# Fitting a nanobody to a bacterial head-tail adaptor protein

This site on a bacterial head-tail adaptor protein asks for two kinds of chemistry at once. A short helix offers hydrophobic side chains to bury, while the neighbouring strands mix valines and aromatic rings with lysine and arginine. A binder has to cover the greasy surface without leaving those charges cut off from both water and a partner.

Target sequence: MEPDFLALMPHTVTVEPLTGRDDYGRPTYGAAVQYRARVVGKQRLVRAADGAERVSATTVYVAGAPGIGPEDRITLPDGSQPPVLAVSRVPDERGAHHEVVYCG

Starting nanobody (VHH): EVQLVESGGGLVQPGGSLRLSCAASGFTGGILSMAWFRQAPGKEREFVAESMDADNTRYGASVVGRFTMSRDDSKNTVYLQMNSLRAEDTAVYYCAALGLSGSGDLKIYWGQGTLVTVSS

The predicted pose of the binder on its target:
């Protein structure tokens, strides 16, 4: 990841990948991983994975392309854990460059 | 067309001051922040300062306390006031904008750079 891009990622987010569901249907999560990110509180209309349009209140730009999924749990710097509505992966000439995580 | 135009570079003596300007235009997807970077001869480009909004500014460790970044939103312009300049501040100073492309992707846009030389 280029140093100039990372220099403009002032936040850290924590992501816990979904690993399954327990006997009551509650999600289970794997080990937490921290990523350099930029958290922006702007409302946007996004198309979620089920095709529905939803309003995203927070957009998280994550350095690299770690493969964040819509059922993963993301914790923002303020401690909130909004649902992940959609994820876009942005490539460059070297492959994956960053991910855009749209949160509710 | 996205443009960032720096000005204000020049030759200055150690201990002196200089003010850089950067005017931004052509951003249709919005600007998330404006920043200054610098690159000394033979070195990697380094972060200098970022204005994330009018009241939220941060600085690199090598310049904190000596440099002050400000903005004039009516002119779409940011400034870097450089005080107590040292020979080690000699570099090409680049204006940068963290903006959104037409597709909503995050991108850094760069100016052409302005040379600052600190020498007796």
């Amino acid at each position: 990841m280029e140093p100039d891009f990372l220099a403009l990622m002032p936040h850290t987010v924590t992501v816990e990948p979904l690993t399954g569901r327990d006997d009551y249907g509650r999600p289970t999560y794997g080990a937490a991983v921290q990523y350099r990110a930029r958290v922006v509180g702007k409302q946007r209309l996004v198309r979620a994975a089920d095709g529905a349009e939803r309003v995203s209140a927070t957009t998280v730009y994550v350095a690299g392309a770690p493969g964040i999924g819509p059922e993963d749990r993301i914790t923002l710097p303020d401690g909130s854990q909004p649902p992940v509505l959609a994820v876009s992966r942005v490539p460059d000439e070297r492959g994956a460059h960053h991910e855009v995580v749209y949160c509710g | 067309e996205v443009q960032l135009v720096e000005s204000g570079g020049g030759l200055v003596q150690p201990g002196g001051s200089l003010r850089l300007s950067c005017a931004a235009s052509g951003f249709t997807g919005g600007i998330l922040s404006m920043a200054w970077f610098r690159q000394a001869p033979g070195k990697e480009r380094e972060f200098v300062a970022e204005s994330m909004d009018a009241d939220n500014t941060r600085y690199g460790a090598s310049v904190v306390g000596r440099f002050t970044m400000s903005r004039d939103d009516s002119k779409n312009t940011v400034y870097l006031q450089m005080n107590s300049l040292r020979a080690e501040d000699t570099a090409v100073y680049y204006c940068a904008a963290l903006g959104l492309s037409g597709s909503g992707d995050l991108k850094i846009y760069w100016g052409q750079g302005t040379l600052v030389t600190v020498s007796s």

Residues are numbered sequentially along each chain, not by an antibody scheme. All structures and binding changes here are computed predictions of each variant's interface, not measurements.

At the start, the binder's framework residues F37, R45, F47 and W110 sit against the target helix at D4, A7 and L8. In CDR2, E50 forms a salt bridge with target R38. CDR3 lays L98, L100, L106 and I108 across the helix and strands. Each variant is made from the best design so far, called the parent, and every mutation is in the binder.

## Variant 1

E50->W/L100->F/L106->Q is predicted to diminish binding sharply. In the parent, E50 pairs with target R38, L100 rests on target Y61, and L106 lies against target F5, Y61 and H98. The variant cannot be placed reliably, so its contacts are unknown. Removing a salt bridge while making a packed leucine polar is plausibly costly, but no single mutation can be blamed.

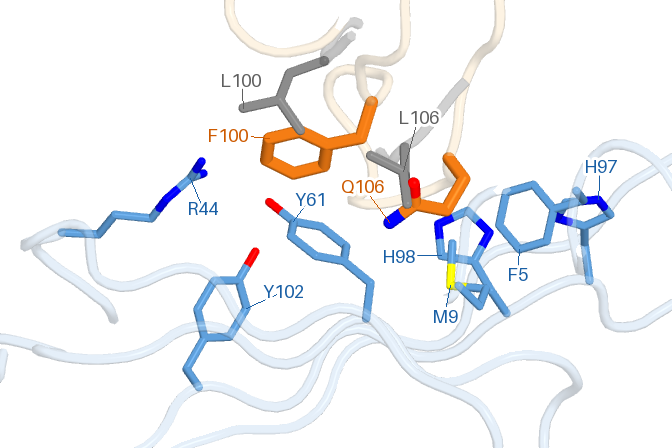
L106->Q and L100->F are overlaid on the parent's pose near target F5, Y61 and H98, with old side chains gray, new ones orange and target residues blue. In every panel, a dashed line is a polar contact in that particular model; the text follows the consensus of the predictions, so the two can differ.

## Variant 2

With L98->W/D105->L, predicted affinity is far lower. Both positions are in CDR3, where L98 normally fits against target L8 and R38, and D105 touches target V90. No dependable binding geometry emerges. Tryptophan may be too bulky for the leucine's space, although the change at 105 could also contribute.

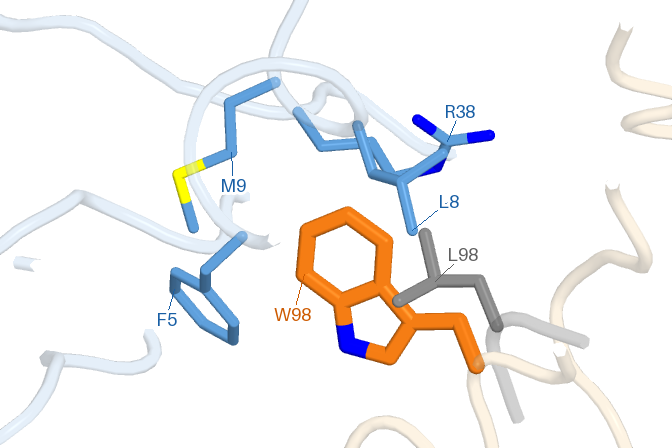
L98->W is shown among target F5, L8, M9 and R38.

## Variant 3

L32->D/L100->W improves the modelled interface. In CDR1, L32 only leans on target V40, whereas aspartate keeps that contact and adds a salt bridge to target R38. W100 spreads over target V40 and K42 and hydrogen-bonds to Y61.

These gains apparently outweigh some lost packing by binder M52, D105 and L106, and a close approach between the positive charges of binder R58 and target R38. Both mutations carry forward.

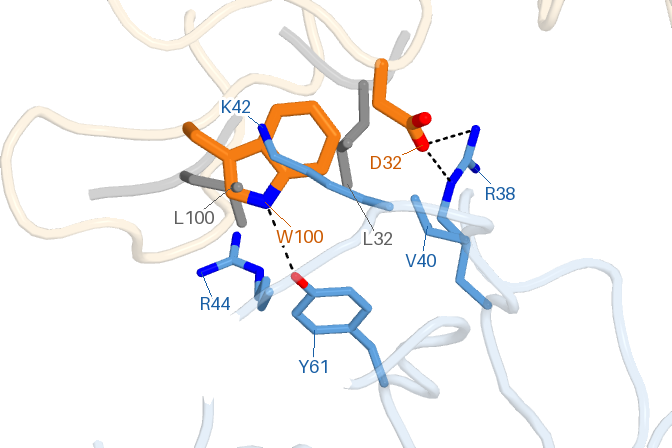
L100->W and L32->D appear with target R38, V40, K42 and Y61.

## Variant 4

D32->L/W100->L/L106->F scores far below the parent. The reversions remove the salt bridge from position 32 to target R38 and the hydrogen bond to target Y61. F106 reaches target F5 and M9 as well as Y61, yet does not compensate. Since the drop exceeds the gain being undone, the phenylalanine probably carries its own cost.

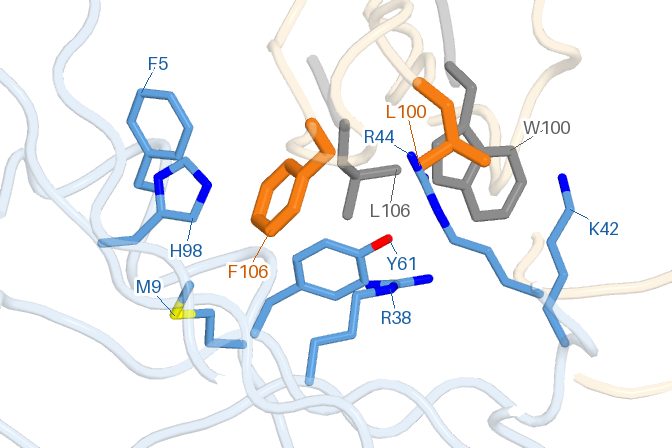
L106->F and W100->L are drawn beside target F5, M9, K42 and Y61.

## Variant 5

Predicted affinity decreases with G30->E/G102->R. Neither glycine has a persistent target contact. E30, in CDR1, gains a salt bridge to target K42, while R102, in CDR3, finds no lasting partner. Meanwhile, binder W100 loses its packing on target V40 and its hydrogen bond to Y61. The new ion pair may therefore come at the tryptophan's expense, or the arginine may disturb the loop.

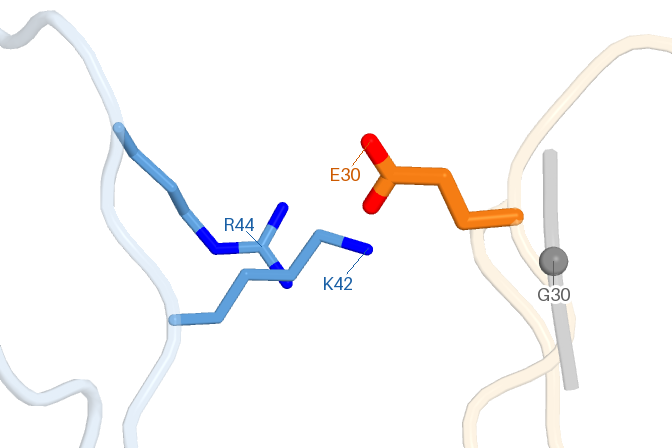
G30->E is shown with target K42 and R44.

## Variant 6

D32->L/G99->A/W100->L makes the modelled interface deteriorate. L32 only grazes target R38 and V40, L100 returns to simple packing on target Y61, and A99 in CDR3 adds no stable contact. This is the starting sequence plus an alanine, so surrendering the polar contacts gained in variant 3 could be enough to explain the result.

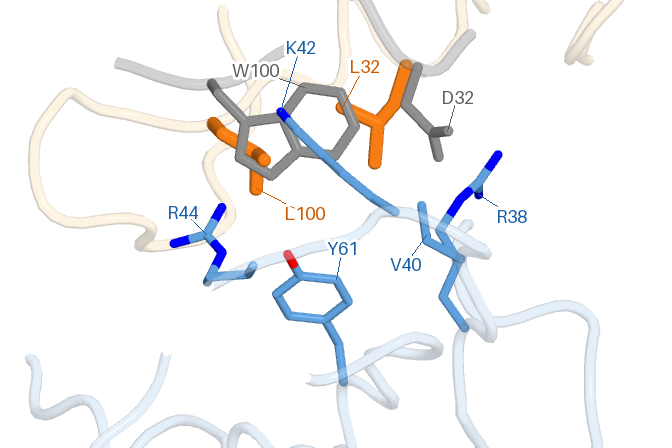
W100->L and D32->L appear near target R38, V40, K42 and Y61.

## Variant 7

G30->E/W100->L/D105->G is predicted to boost binding. E30 now forms salt bridges with target K42 and R44, and L100 rests on target Y61. G105 skims target V90, H98 and V100, while its neighbour L106 regains packing on target F5 and a backbone hydrogen bond to H98.

Compared with variant 5, the smaller residue at 100 may give E30 better access to the basic patch, and glycine may help CDR3 settle against the strand. Neither effect is isolated. The new parent differs from the start by E30, D32 and G105.

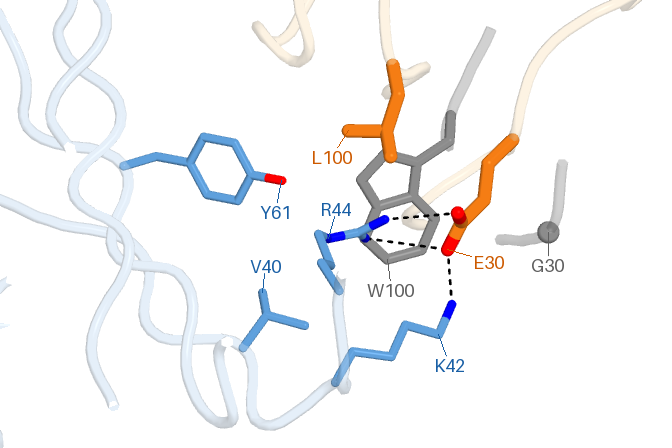
W100->L and G30->E are shown against target V40, K42, R44 and Y61.

## Variant 8

For L98->I/L106->F, predicted affinity is much lower. I98 keeps contact with target L8 but no longer reaches R38. F106 touches a broad target patch comprising F5, L8, M9, R38, Y61 and H98. At the same time, binder D32 leaves target R38 for K42, and binder F47 and E50 come off target L8. The larger ring may be gaining its contacts by disrupting those around it.

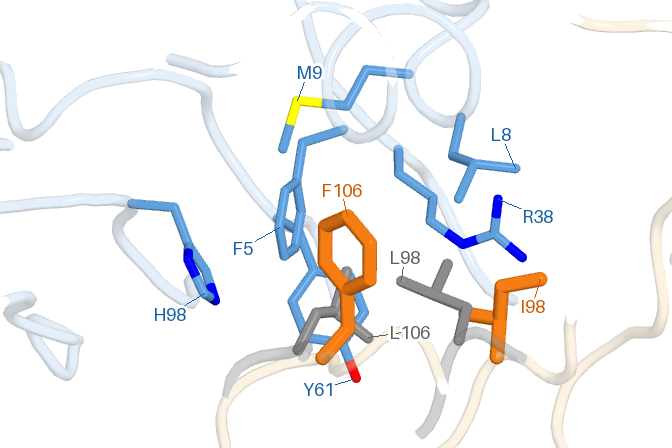
L106->F and L98->I are drawn with target F5, L8, R38 and Y61.

## Variant 9

The modelled interface deteriorates badly with R58->I/L100->M/L106->F. In CDR2, I58 still touches target P10 but cannot donate arginine's hydrogen bond to the backbone of target A7. M100 extends to target R44, and F106 again meets target R38. Those same arginines lose their salt bridges to binder E30 and D32, respectively, suggesting that added packing is a poor substitute for charge pairing here.

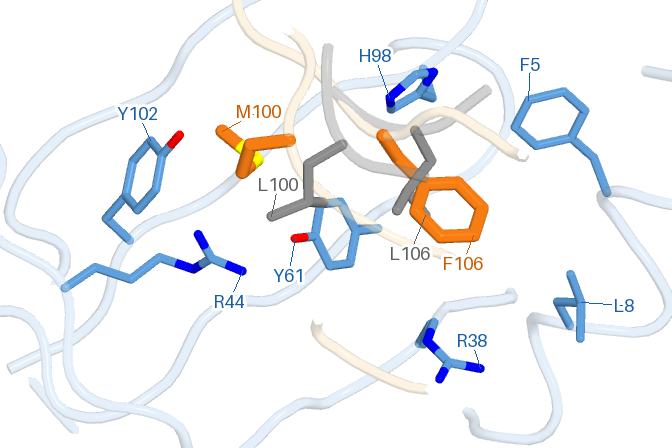
L106->F and L100->M appear beside target F5, R38, R44 and Y61.

## Variant 10

L98->K/L100->M scores far below the parent. The original leucines cover target L8, R38 and Y61, but the variant's placement is too uncertain to show what their replacements do. A reasonable guess is that lysine is unwelcome at 98, where it would put a positive charge in a partly hydrophobic spot beside target R38.

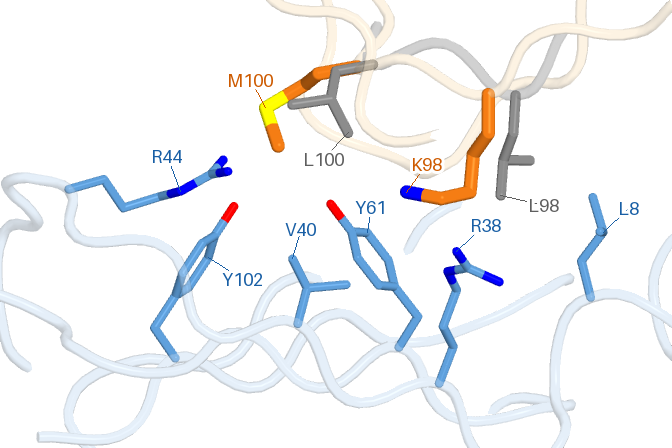
L98->K and L100->M are shown near target L8, R38, R44 and Y61.

## Variant 11

With D32->S/R58->M/S103->A, predicted affinity decreases. S32 offers target R38 a neutral hydrogen bond in place of a salt bridge. M58 stays on target P10 but loses the bond to the A7 backbone, and A103 in CDR3 gives up a faint touch on target Y102. Binder E30 and L100 also disengage from target R44 and Y61, respectively. Any relief from removing R58's positive charge seems too small to cover these losses.

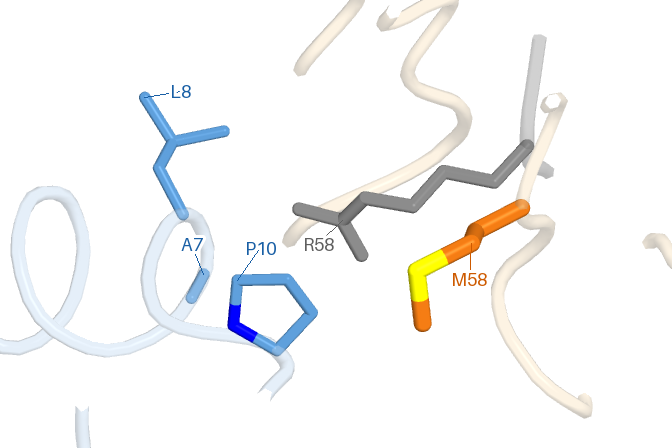
R58->M is drawn alongside target A7, L8 and P10.

## Variant 12

E30->S/D32->N/L106->Y is predicted to diminish binding greatly. S30 loses hold of target K42 and R44, and N32 keeps only a hydrogen bond to target R38. Y106 preserves the leucine's contacts with target F5, Y61 and H98 and also meets R38. Neutralising the CDR1 acids is a likely cause, although another aromatic residue at 106 may share the blame.

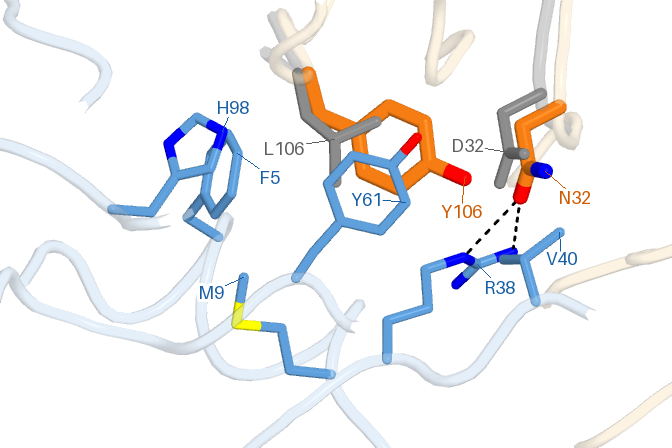
L106->Y and D32->N appear with target F5, R38, Y61 and H98.

## Variant 13

Predicted affinity is far lower for M52->E/L106->Q. E52, in CDR2, turns a marginal contact with target R38 into a salt bridge, and Q106 hydrogen-bonds to target R44 and Y61. However, the nanobody moves on the target. Binder D32 switches from target R38 to R44, binder E30 loses R44, and binder S33 loses its hydrogen bond to R38. The new polar contacts seem to displace an existing network.

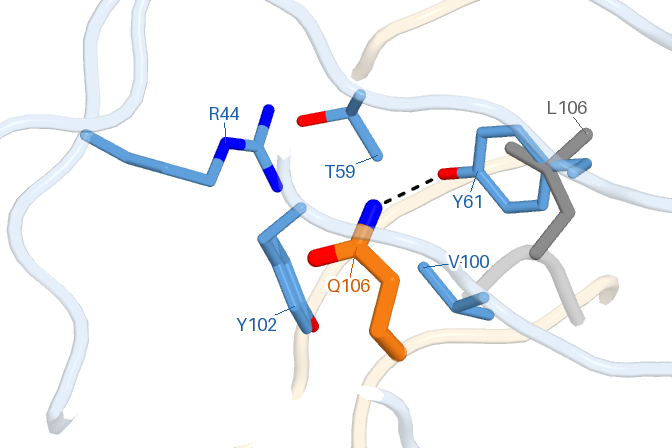
L106->Q is shown near target R44, Y61, V100 and Y102, with the parent overlaid on the variant's pose.

## Variant 14

S33->N/M52->I/G105->D scores far below the parent. In CDR1, N33 fails to keep serine's hydrogen bond to target R38. I52 has no consistent contact, and binder E50 slips off target L8. D105 touches target V90 but gives up glycine's backbone freedom. These modest contact changes do not fully explain so large a drop.

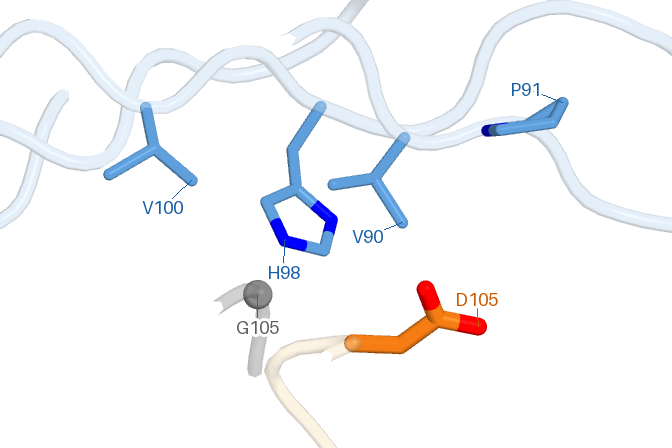
G105->D is drawn beside target V90, P91, H98 and V100.

## Variant 15

With D32->Q/M52->Q/G105->D, the modelled interface deteriorates. Q32 hydrogen-bonds to target R38 and Y61 but has no charge to offer the arginine. Q52 merely brushes target R38 and V40, and D105 again rests on target V90. The result fits a preference for an acid at 32, glycine at 105, or both.

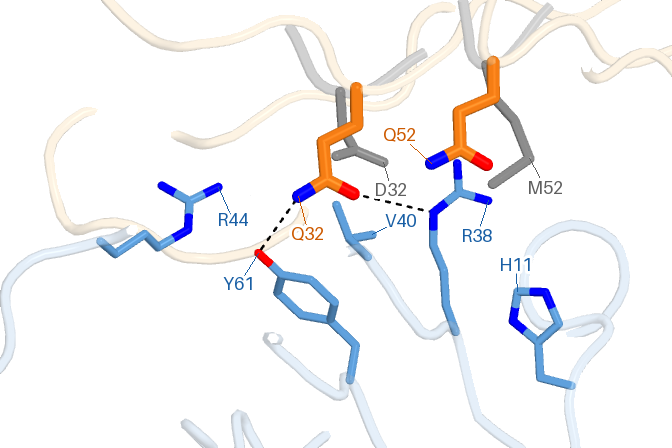
D32->Q and M52->Q appear among target H11, R38, V40 and Y61.

## Variant 16

Predicted affinity increases with S101->T/I108->L. Both are conservative CDR3 changes, and position 101 has no persistent contact before or after. L108 stays on target D4 and F5 but releases L8. Binder L98 picks up target F5 as binder L106 leaves it, and binder F47 and L100 loosen from target A7 and Y61, respectively.

Moving the branch point at 108 may let the hydrophobic cluster fit more comfortably, but the contacts give no clear explanation. Both mutations enter the parent.

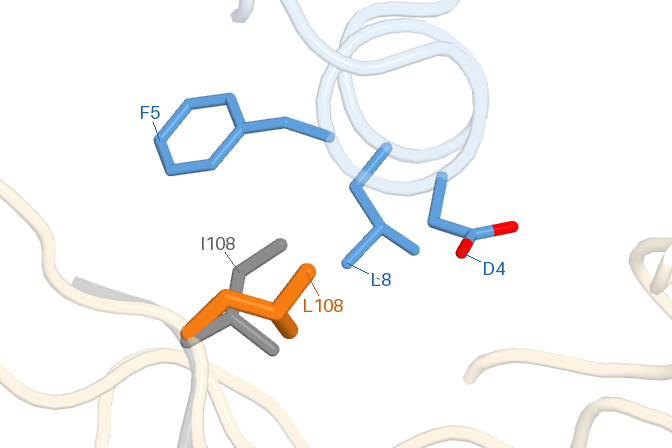
I108->L is shown against target D4, F5 and L8.

## Variant 17

E30->V/E50->Y is predicted to diminish binding severely. V30 abandons the salt bridges to target K42 and R44. Y50 lies on target L8 and P10 and hydrogen-bonds to the L8 backbone, but gives up the ion pair with R38. Binder S33 and L98 also lose target R38, and binder R58 loses its bond to target A7. Stripping partners from the target's basic residues probably outweighs what tyrosine adds.

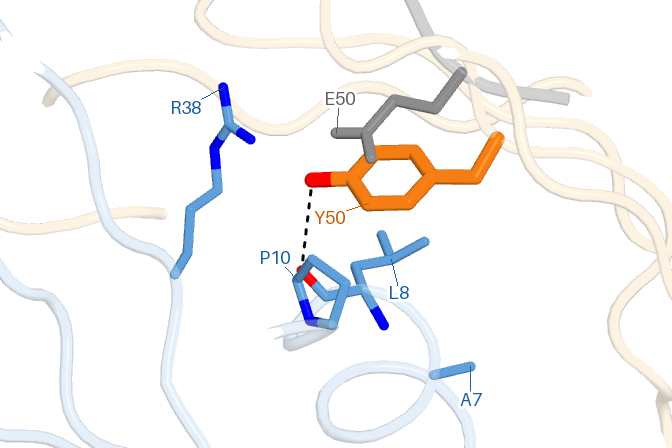
E50->Y is drawn with target A7, L8, P10 and R38.

## Variant 18

R58->H/L100->I/G104->N scores below the parent. H58 retains contact with target P10 but not the hydrogen bond to the A7 backbone, perhaps because it is shorter. In CDR3, I100 and N104 remain at the fringe of the interface near target Y61, like the residues they replace. The lost hydrogen bond is the most visible explanation, though it is not tested alone.

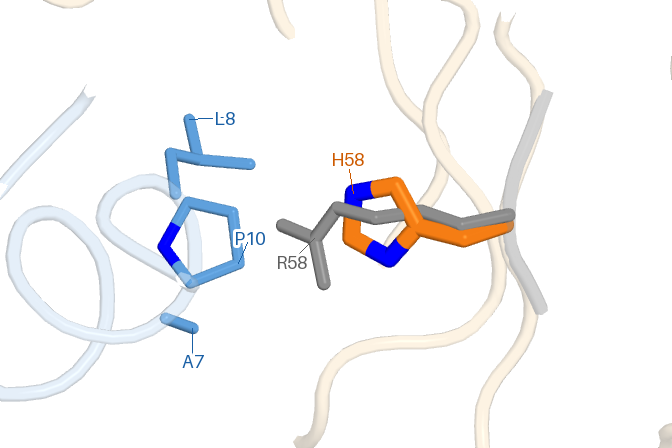
R58->H appears next to target A7, L8 and P10.

## Variant 19

For L98->S/G105->Y, predicted affinity decreases steeply. S98 hydrogen-bonds to target R38 but loses leucine's packing against target F5, L8 and R38. Y105 leans on target V90. CDR1 also changes partners, with D32 leaving target R38 for K42 and Y61. A small polar residue at 98 probably leaves the hydrophobic centre underfilled, and tyrosine may constrain the loop.

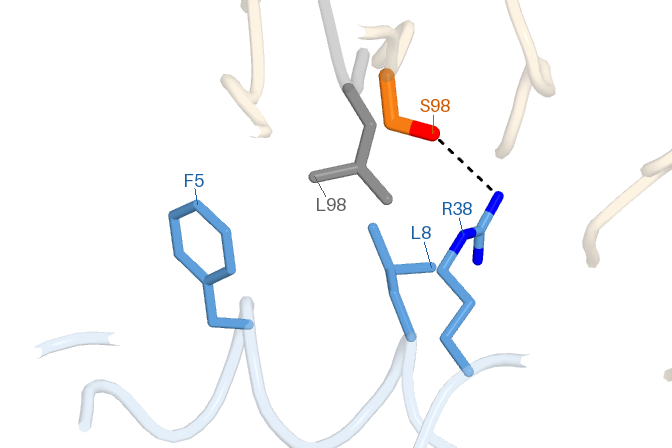
L98->S is shown with target F5, L8 and R38.

## The resulting design

Variant 16 is the best overall, carrying G30->E/L32->D/S101->T/D105->G/I108->L relative to the start. Its predicted affinity is far higher than the starting nanobody's, and its interface is modelled with confidence.

Final sequence: EVQLVESGGGLVQPGGSLRLSCAASGFTGEIDSMAWFRQAPGKEREFVAESMDADNTRYGASVVGRFTMSRDDSKNTVYLQMNSLRAEDTAVYYCAALGLTGSGGLKLYWGQGTLVTVSS

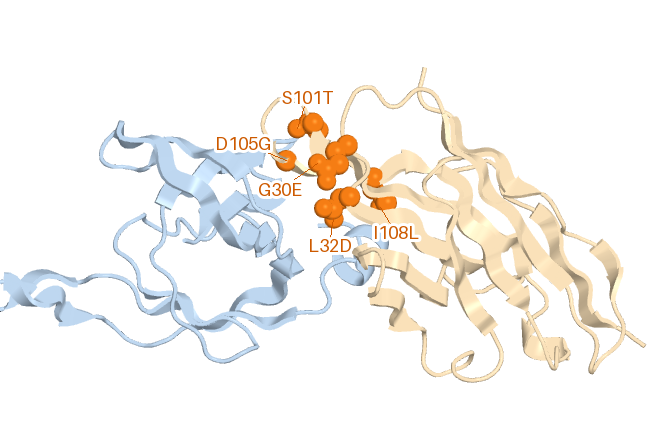
The whole final complex shows the target in pale blue and the binder in pale orange, with side chains that differ from the start as orange spheres.

## What this target wants from a binder

The predictions favor acids facing the target's basic residues: binder E30 for target K42 and R44, and binder D32 and E50 for target R38. They also favor keeping the small hydroxyl of binder S33 beside R38, and the long hydrogen-bond donor R58 at the backbone of target A7.

For the hydrophobic surface around target F5, L8 and Y61, they favor leucines at binder 98, 106 and 108, with a flexible glycine at 105. Binder F37, R45, F47 and W110 cover the target helix, although their importance is untested.

Because the mutations come in groups, these preferences are inferences. The modelled results argue against aromatic or polar residues at 106, against replacing L98 or R58, and against neutralising the acids. Above all, avoid gaining new contacts at the expense of the network around target R38.